Changes to a minibinder against a bacterial DUF2971 domain-containing protein

Target sequence: MLTDNHEAFFSPSNNQTIWRYMDFTKFISLLETQKLFFARLDQFEDPYEGTWSNAGIQVLRNQVQIGAFSNNAAEQLINFQDIQRKIMFISCWHANEFESAAMWKLYLNSNEGVAIKTDYNTLAISLESAPLKAGISMVRYIDYDNEVIPFNNIFYPITHKRRSFAHEKELRAIMWTPEAIQDPDKILNSVTVDILPSQLIQSVYVSPTAPRWFGELVDNVARRYSLEVPVIHSDLYNRPVF

Starting binder sequence: MKVTARDNVEFLVNYFRYVGYSMDDLLDIIKIVLGPDFVDEVKRRSIERGGLDEDELIDLIREIAEEWS

Predicted complex (target, then binder):
Amino acid sequence: MLTDNHEAFFSPSNNQTIWRYMDFTKFISLLETQKLFFARLDQFEDPYEGTWSNAGIQVLRNQVQIGAFSNNAAEQLINFQDIQRKIMFISCWHANEFESAAMWKLYLNSNEGVAIKTDYNTLAISLESAPLKAGISMVRYIDYDNEVIPFNNIFYPITHKRRSFAHEKELRAIMWTPEAIQDPDKILNSVTVDILPSQLIQSVYVSPTAPRWFGELVDNVARRYSLEVPVIHSDLYNRPVF
Amino acid sequence: MKVTARDNVEFLVNYFRYVGYSMDDLLDIIKIVLGPDFVDEVKRRSIERGGLDEDELIDLIREIAEEWS
């Protein structure tokens, strides 16, 4: 179920173009399973994912020193981040009008990959069938040493990242399982959402460095799964003069 | 606009029950996140109801969060 009007979630325009870059095996899995995969936040490479900023923690501790809050309450709010990261599930998208040379290089282990293109509104509609409460947000990139993540919503750490990652231009779909906090045996490793690939995917781009035979394979696979969308063989690295 | 009070409270109450910290600490965490006016309203209604035990206080916190959502 998609949550509307969540103050910690930064909505883009409805027609914001979004991309997901993936190896071919993950593309096949998406088509075969018809499930959009959501990774658990504690499995992300950046250890600051889902944490308060250093500046924010310092402000909070200063407020304890002046007697505004107990030290135990402040430390518990900080420690809460560890369990929150185990019950937050993220599907990451790149928000950009055009394919990105950087994303092709960063997200593929080989030349044999694709990108799916869609928009924010289409993703939002596809998530209406989500089995959990869900939200969609742009990520705000800040200086964790000098900028405070607002404490007035525990979801804000989920929608902020360190500015070193600003090249990601991330839009994230977010799901959460608050009931699992009370029962560690119910903590999930990941979550999936049932989707219709032909309704979610507006076009498929083939990696610009992929060999011709791979582009033909993607064409054939799209037809085999009845994915009736444009398959675009990226010309990003084609010569500018003919 | 207030949808986040319900979601915030659901996380914080579940965390309180998981780690077992005091009700005073829960109210202080809620004060940090939802503000002093929220906690003042909890205390005011608890007094009106003749004082509440922990489970009754948690039910009241959820009630107010729904109203604020």

The 69-residue binder met the target mainly through two helices. The first set F11 in a hydrophobic pocket that included target F80, I87, I154, F155, W176 and P178, with polar contacts around it. The second lay along target F69, S70, N72, A73 and L77. All structures and effects on binding described here were computed, and none was tested experimentally.

The first design combined D25→E and K43→Y. Binder D25 had hydrogen-bonded to target S70 and N72, while K43 had no lasting contact. The variant was predicted to bind about as well as the starting design, which remained the running best. E25 kept only the bond to N72 and Y43 stayed off the target, suggesting that the bond to S70 was dispensable.

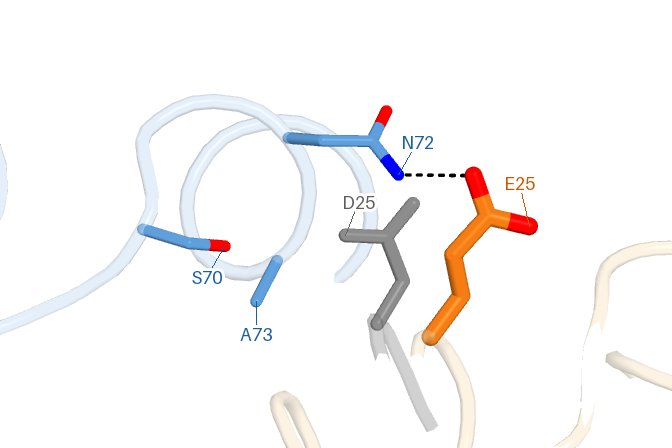
D25→E near target S70, N72 and A73, with the old side chain gray, the new one orange and target residues blue. Dashes in these pictures mark polar contacts in a single prediction; the text follows the consensus of the predictions, so the two can differ.

Next came D7→N and D28→N. Binder D7 had formed a salt bridge with target K133 and touched F155, and D28 had hydrogen-bonded to S70. Computed binding was far weaker. N7 kept only the F155 contact, and N28 hardly reached the target. Amides preserve the size of these acids but remove their charge, so either lost polar interaction could have been responsible.

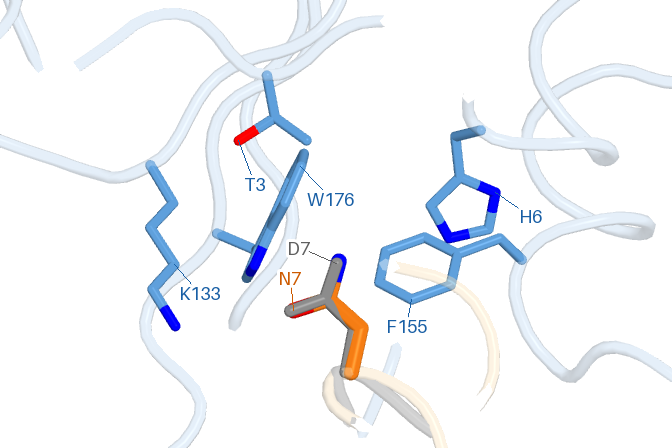
D7→N near target K133, F155 and W176.

D7→K and D28→S replaced the same partners of target K133 and S70. This design performed far worse than the running best in the prediction. No reliable binding arrangement emerged, so its contacts could not be read, though a lysine facing K133 would plausibly turn attraction into repulsion.

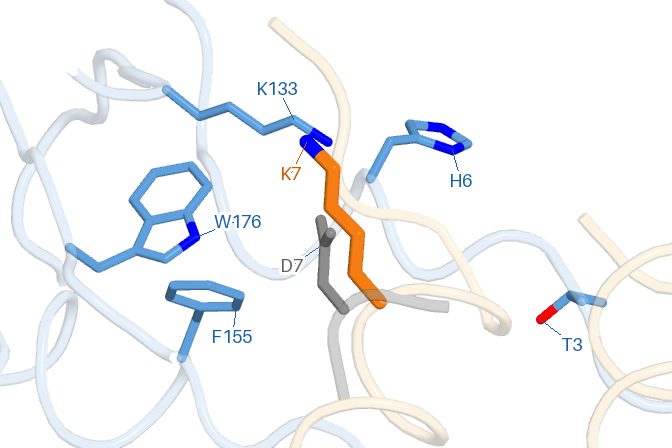
D7→K near target K133, F155 and W176.

V3→M was then paired with D25→E. Binder V3 had only grazed target T3 and D4, and D25 was the partner of S70 and N72. The variant was modelled as a roughly equal binder. M3 merely brushed target E7, and E25 again bonded to N72. Binder D28 lost its bonds to S70, hinting that the earlier setbacks owed more to position 7.

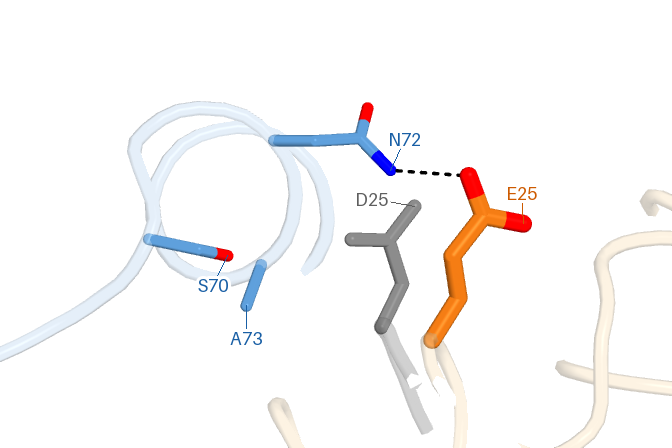
D25→E near target S70, N72 and A73.

D7→E and F11→Y altered the binder's salt bridge to target K133 and its residue in the hydrophobic pocket. The computation gave weaker binding. E7 kept the bridge and bonded to target H6, and Y11 bonded to W176, but binder N14 and Y15 lost hydrogen bonds to target P178 and Q76. The longer acid or the added hydroxyl may have nudged the helix out of place.

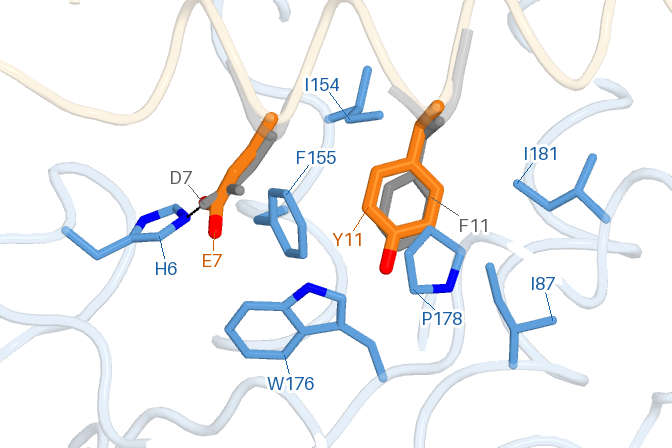
F11→Y and D7→E near target H6, I87, I154, F155 and W176.

Another design joined V3→P, at the loop position skimming target T3 and D4, with D25→E beside S70 and N72. It was predicted to outperform the running best and replaced it, carrying both changes forward. P3 barely reached target N5 and E7, and E25 bonded to N72, so the contacts did not explain the gain. Since E25 had appeared in two neutral designs, proline was the likelier cause, perhaps by stiffening the loop.

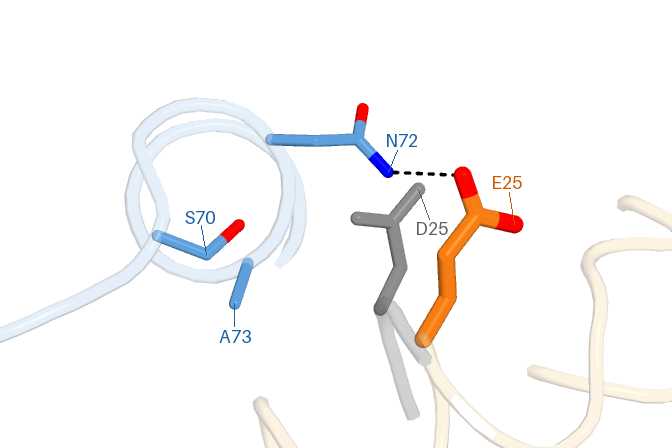
D25→E near target S70, N72 and A73.

N8→Y and E25→Y followed. Binder N8 had hydrogen-bonded to target N153 and the backbone of I154, and E25 to N72. The result was a far weaker predicted binder, sitting in a shifted position. Y8 still bonded to N153 but lost the I154 backbone bond, while Y25 rested against A73 without bonding to N72. The bulky rings may have fitted these polar sites poorly.

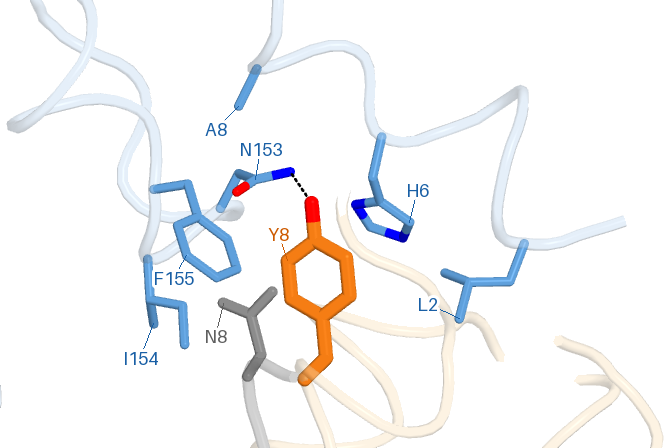
N8→Y near target L2, N153, I154 and F155.

A5→P and N8→Q changed a binder residue with no persistent contact and the amide bonded to target N153 and I154. Computed binding was tighter, and both changes entered the running best. Q8 gave up the N153 bond, kept the I154 backbone bond and reached F155. P5 made no steady contact, but binder M1 settled against target A124, L127 and G135. Proline may have organized the start of the helix, or glutamine's reach may have helped.

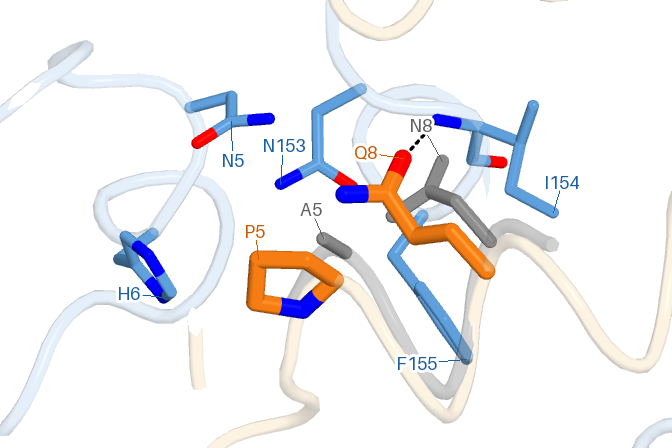
N8→Q and A5→P near target N5, H6, N153, I154 and F155.

The reversal Q8→N came with W68→R. Binder Q8 had lain against target N153, I154 and F155, and W68 against L2 and T3. The modelled variant performed worse than the running best. N8 recovered its bond to N153, but R68 made no stable contact and binder M1 left its patch. Lost packing at either end of the binder may have outweighed the restored bond.

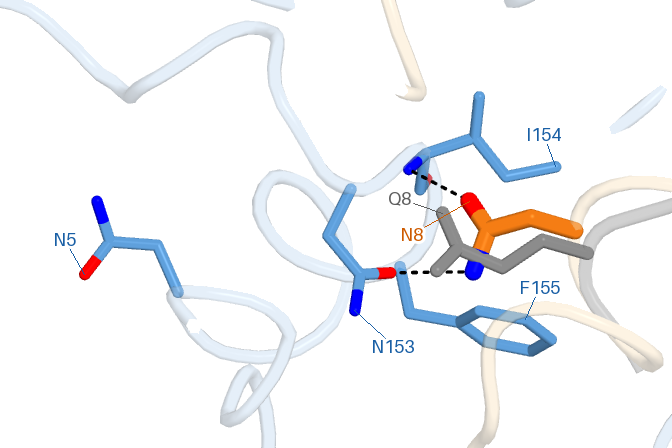
Q8→N near target N153, I154 and F155.

D7→L and Q8→H replaced the binder's partners for target K133 and the I154 backbone. This design was expected to be a much weaker binder. L7 touched only F155, and H8 kept the backbone bond but lost F155, while binder M1 again came away from A124 and L127. Leucine cannot pair with lysine, making the missing salt bridge a likely contributor.

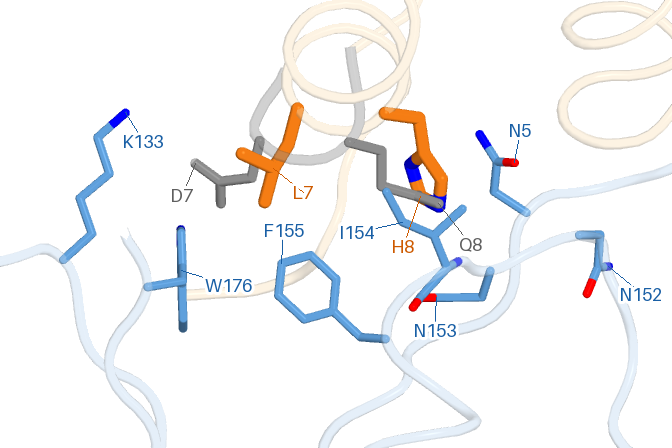
Q8→H and D7→L near target K133, N153, I154 and F155.

I29→V and W68→Y trimmed binder residues that had touched target A73 and the L2 and T3 pair, respectively. Computed binding was essentially unaltered, and neither change was kept. V29 still met A73 and Y68 still met L2, so somewhat smaller side chains of similar character apparently sufficed.

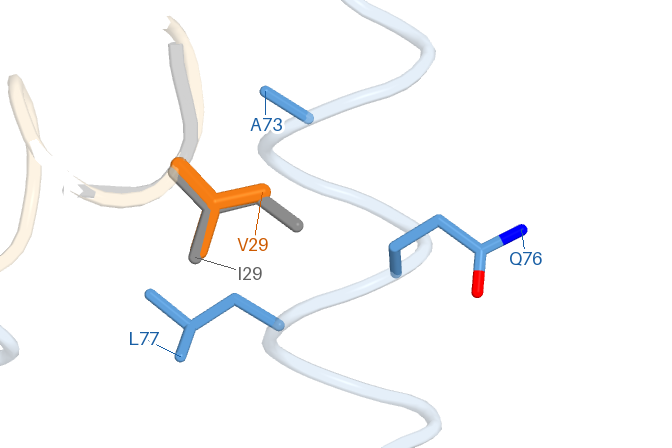
I29→V near target A73, Q76 and L77.

D7→I was then tried with I32→M. Binder D7 had paired with target K133 beside F155 and W176, and I32 had rested on F69, A73 and L77. The prediction placed this variant far below the running best, with the binder displaced. I7 retained the aromatic contacts but lost K133, and M32 lost A73. Hydrophobic contact seemed a poor substitute for charge at position 7, although methionine may have contributed.

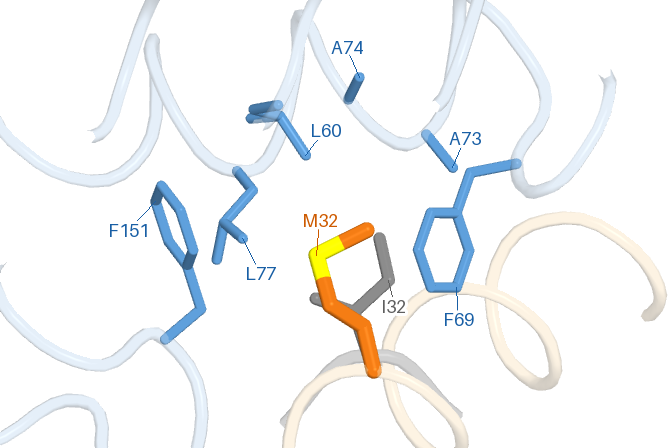
I32→M near target L60, F69, A73 and L77.

F11→I and Y18→K replaced two binder aromatics, one in the pocket and one against target I181 and Q182. The variant was a stronger predicted binder and became the running best with both changes. I11 kept most pocket contacts, losing M88, and K18 kept both neighbors. Binder L12 now reached target I154, and Y15 gained a bond to the F80 backbone. A smaller pocket residue may have let the helix seat more closely, though its effect could not be separated from that of K18.

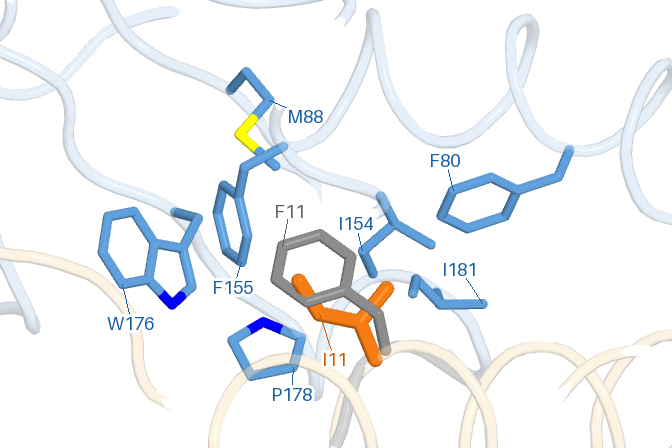
F11→I near target F80, M88, I154, F155, W176 and P178.

Q8→V and Y15→F changed binder residues that had hydrogen-bonded to the target, Q8 to the I154 backbone and Y15 to Q76 and the F80 backbone. Computed binding was far weaker. V8 still touched I154 and F155, and F15 still lay against Q76, F80 and I83, but all those bonds were gone. Packing alone probably could not replace them at one or both positions.

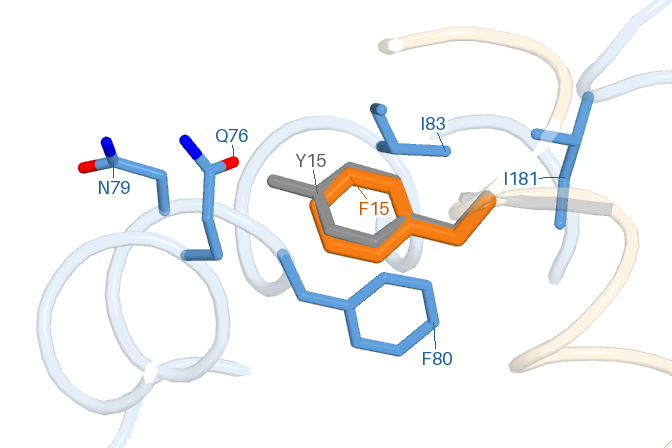
Y15→F near target Q76, F80 and I83.

N14→H was combined with V33→I. Binder N14 had bonded to target Q182 beside P178 and I181, and V33 had touched N153 and I154. In the model, this design performed about on par with the running best and was not kept. H14 preserved the bond and reached E179, and I33 added L77. Binder I11 and K18 lost contact with target I154 and Q182, respectively, perhaps offsetting the additions.

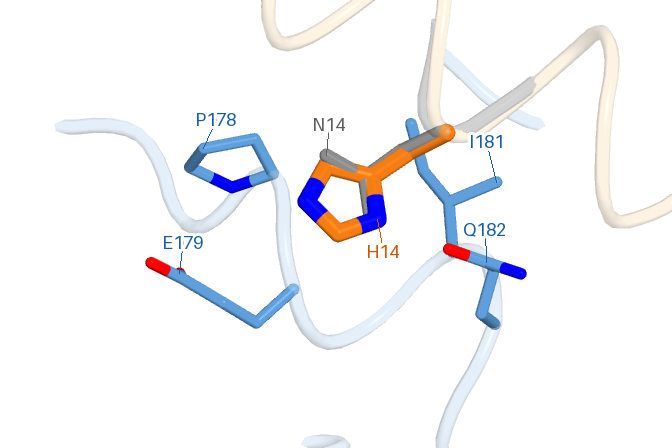
N14→H near target P178, E179, I181 and Q182.

The best design overall carried V3→P, A5→P, N8→Q, F11→I, Y18→K and D25→E. It was predicted to bind far better than the start, with a confidently modelled interface.

Final binder sequence: MKPTPRDQVEILVNYFRKVGYSMDELLDIIKIVLGPDFVDEVKRRSIERGGLDEDELIDLIREIAEEWS

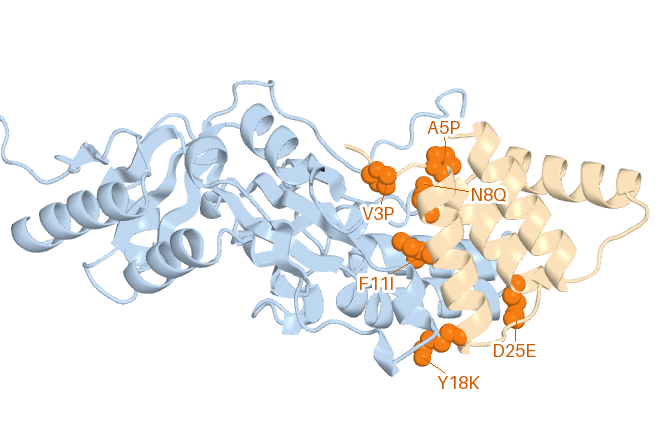
The final complex, with the target pale blue, the binder pale orange and side chains that differ from the start as orange spheres.

Changes always came in pairs, so preferences at single positions remain inferences. The predictions favor an interface carried by the binder's first helix, with aspartate at 7 facing target K133, glutamine at 8 bonding to the I154 backbone, a compact hydrophobic residue such as isoleucine at 11, and tyrosine at 15 bonding to Q76 and F80. They also favor prolines at binder positions 3 and 5, with M1 against target A124 and L127, and accept lysine at 18 and a hydrogen-bonding side chain at 14.

On the second helix, the models accept either acid at 25 beside target N72 and branched hydrophobic residues at 29, 32 and 33. An aromatic residue at 68 appears worth keeping. The things to avoid, by these predictions, are removing the negative charge at 7, adding a hydroxyl to the ring in the pocket, and giving up the hydrogen bonds at 8 and 15 for hydrophobic contact alone.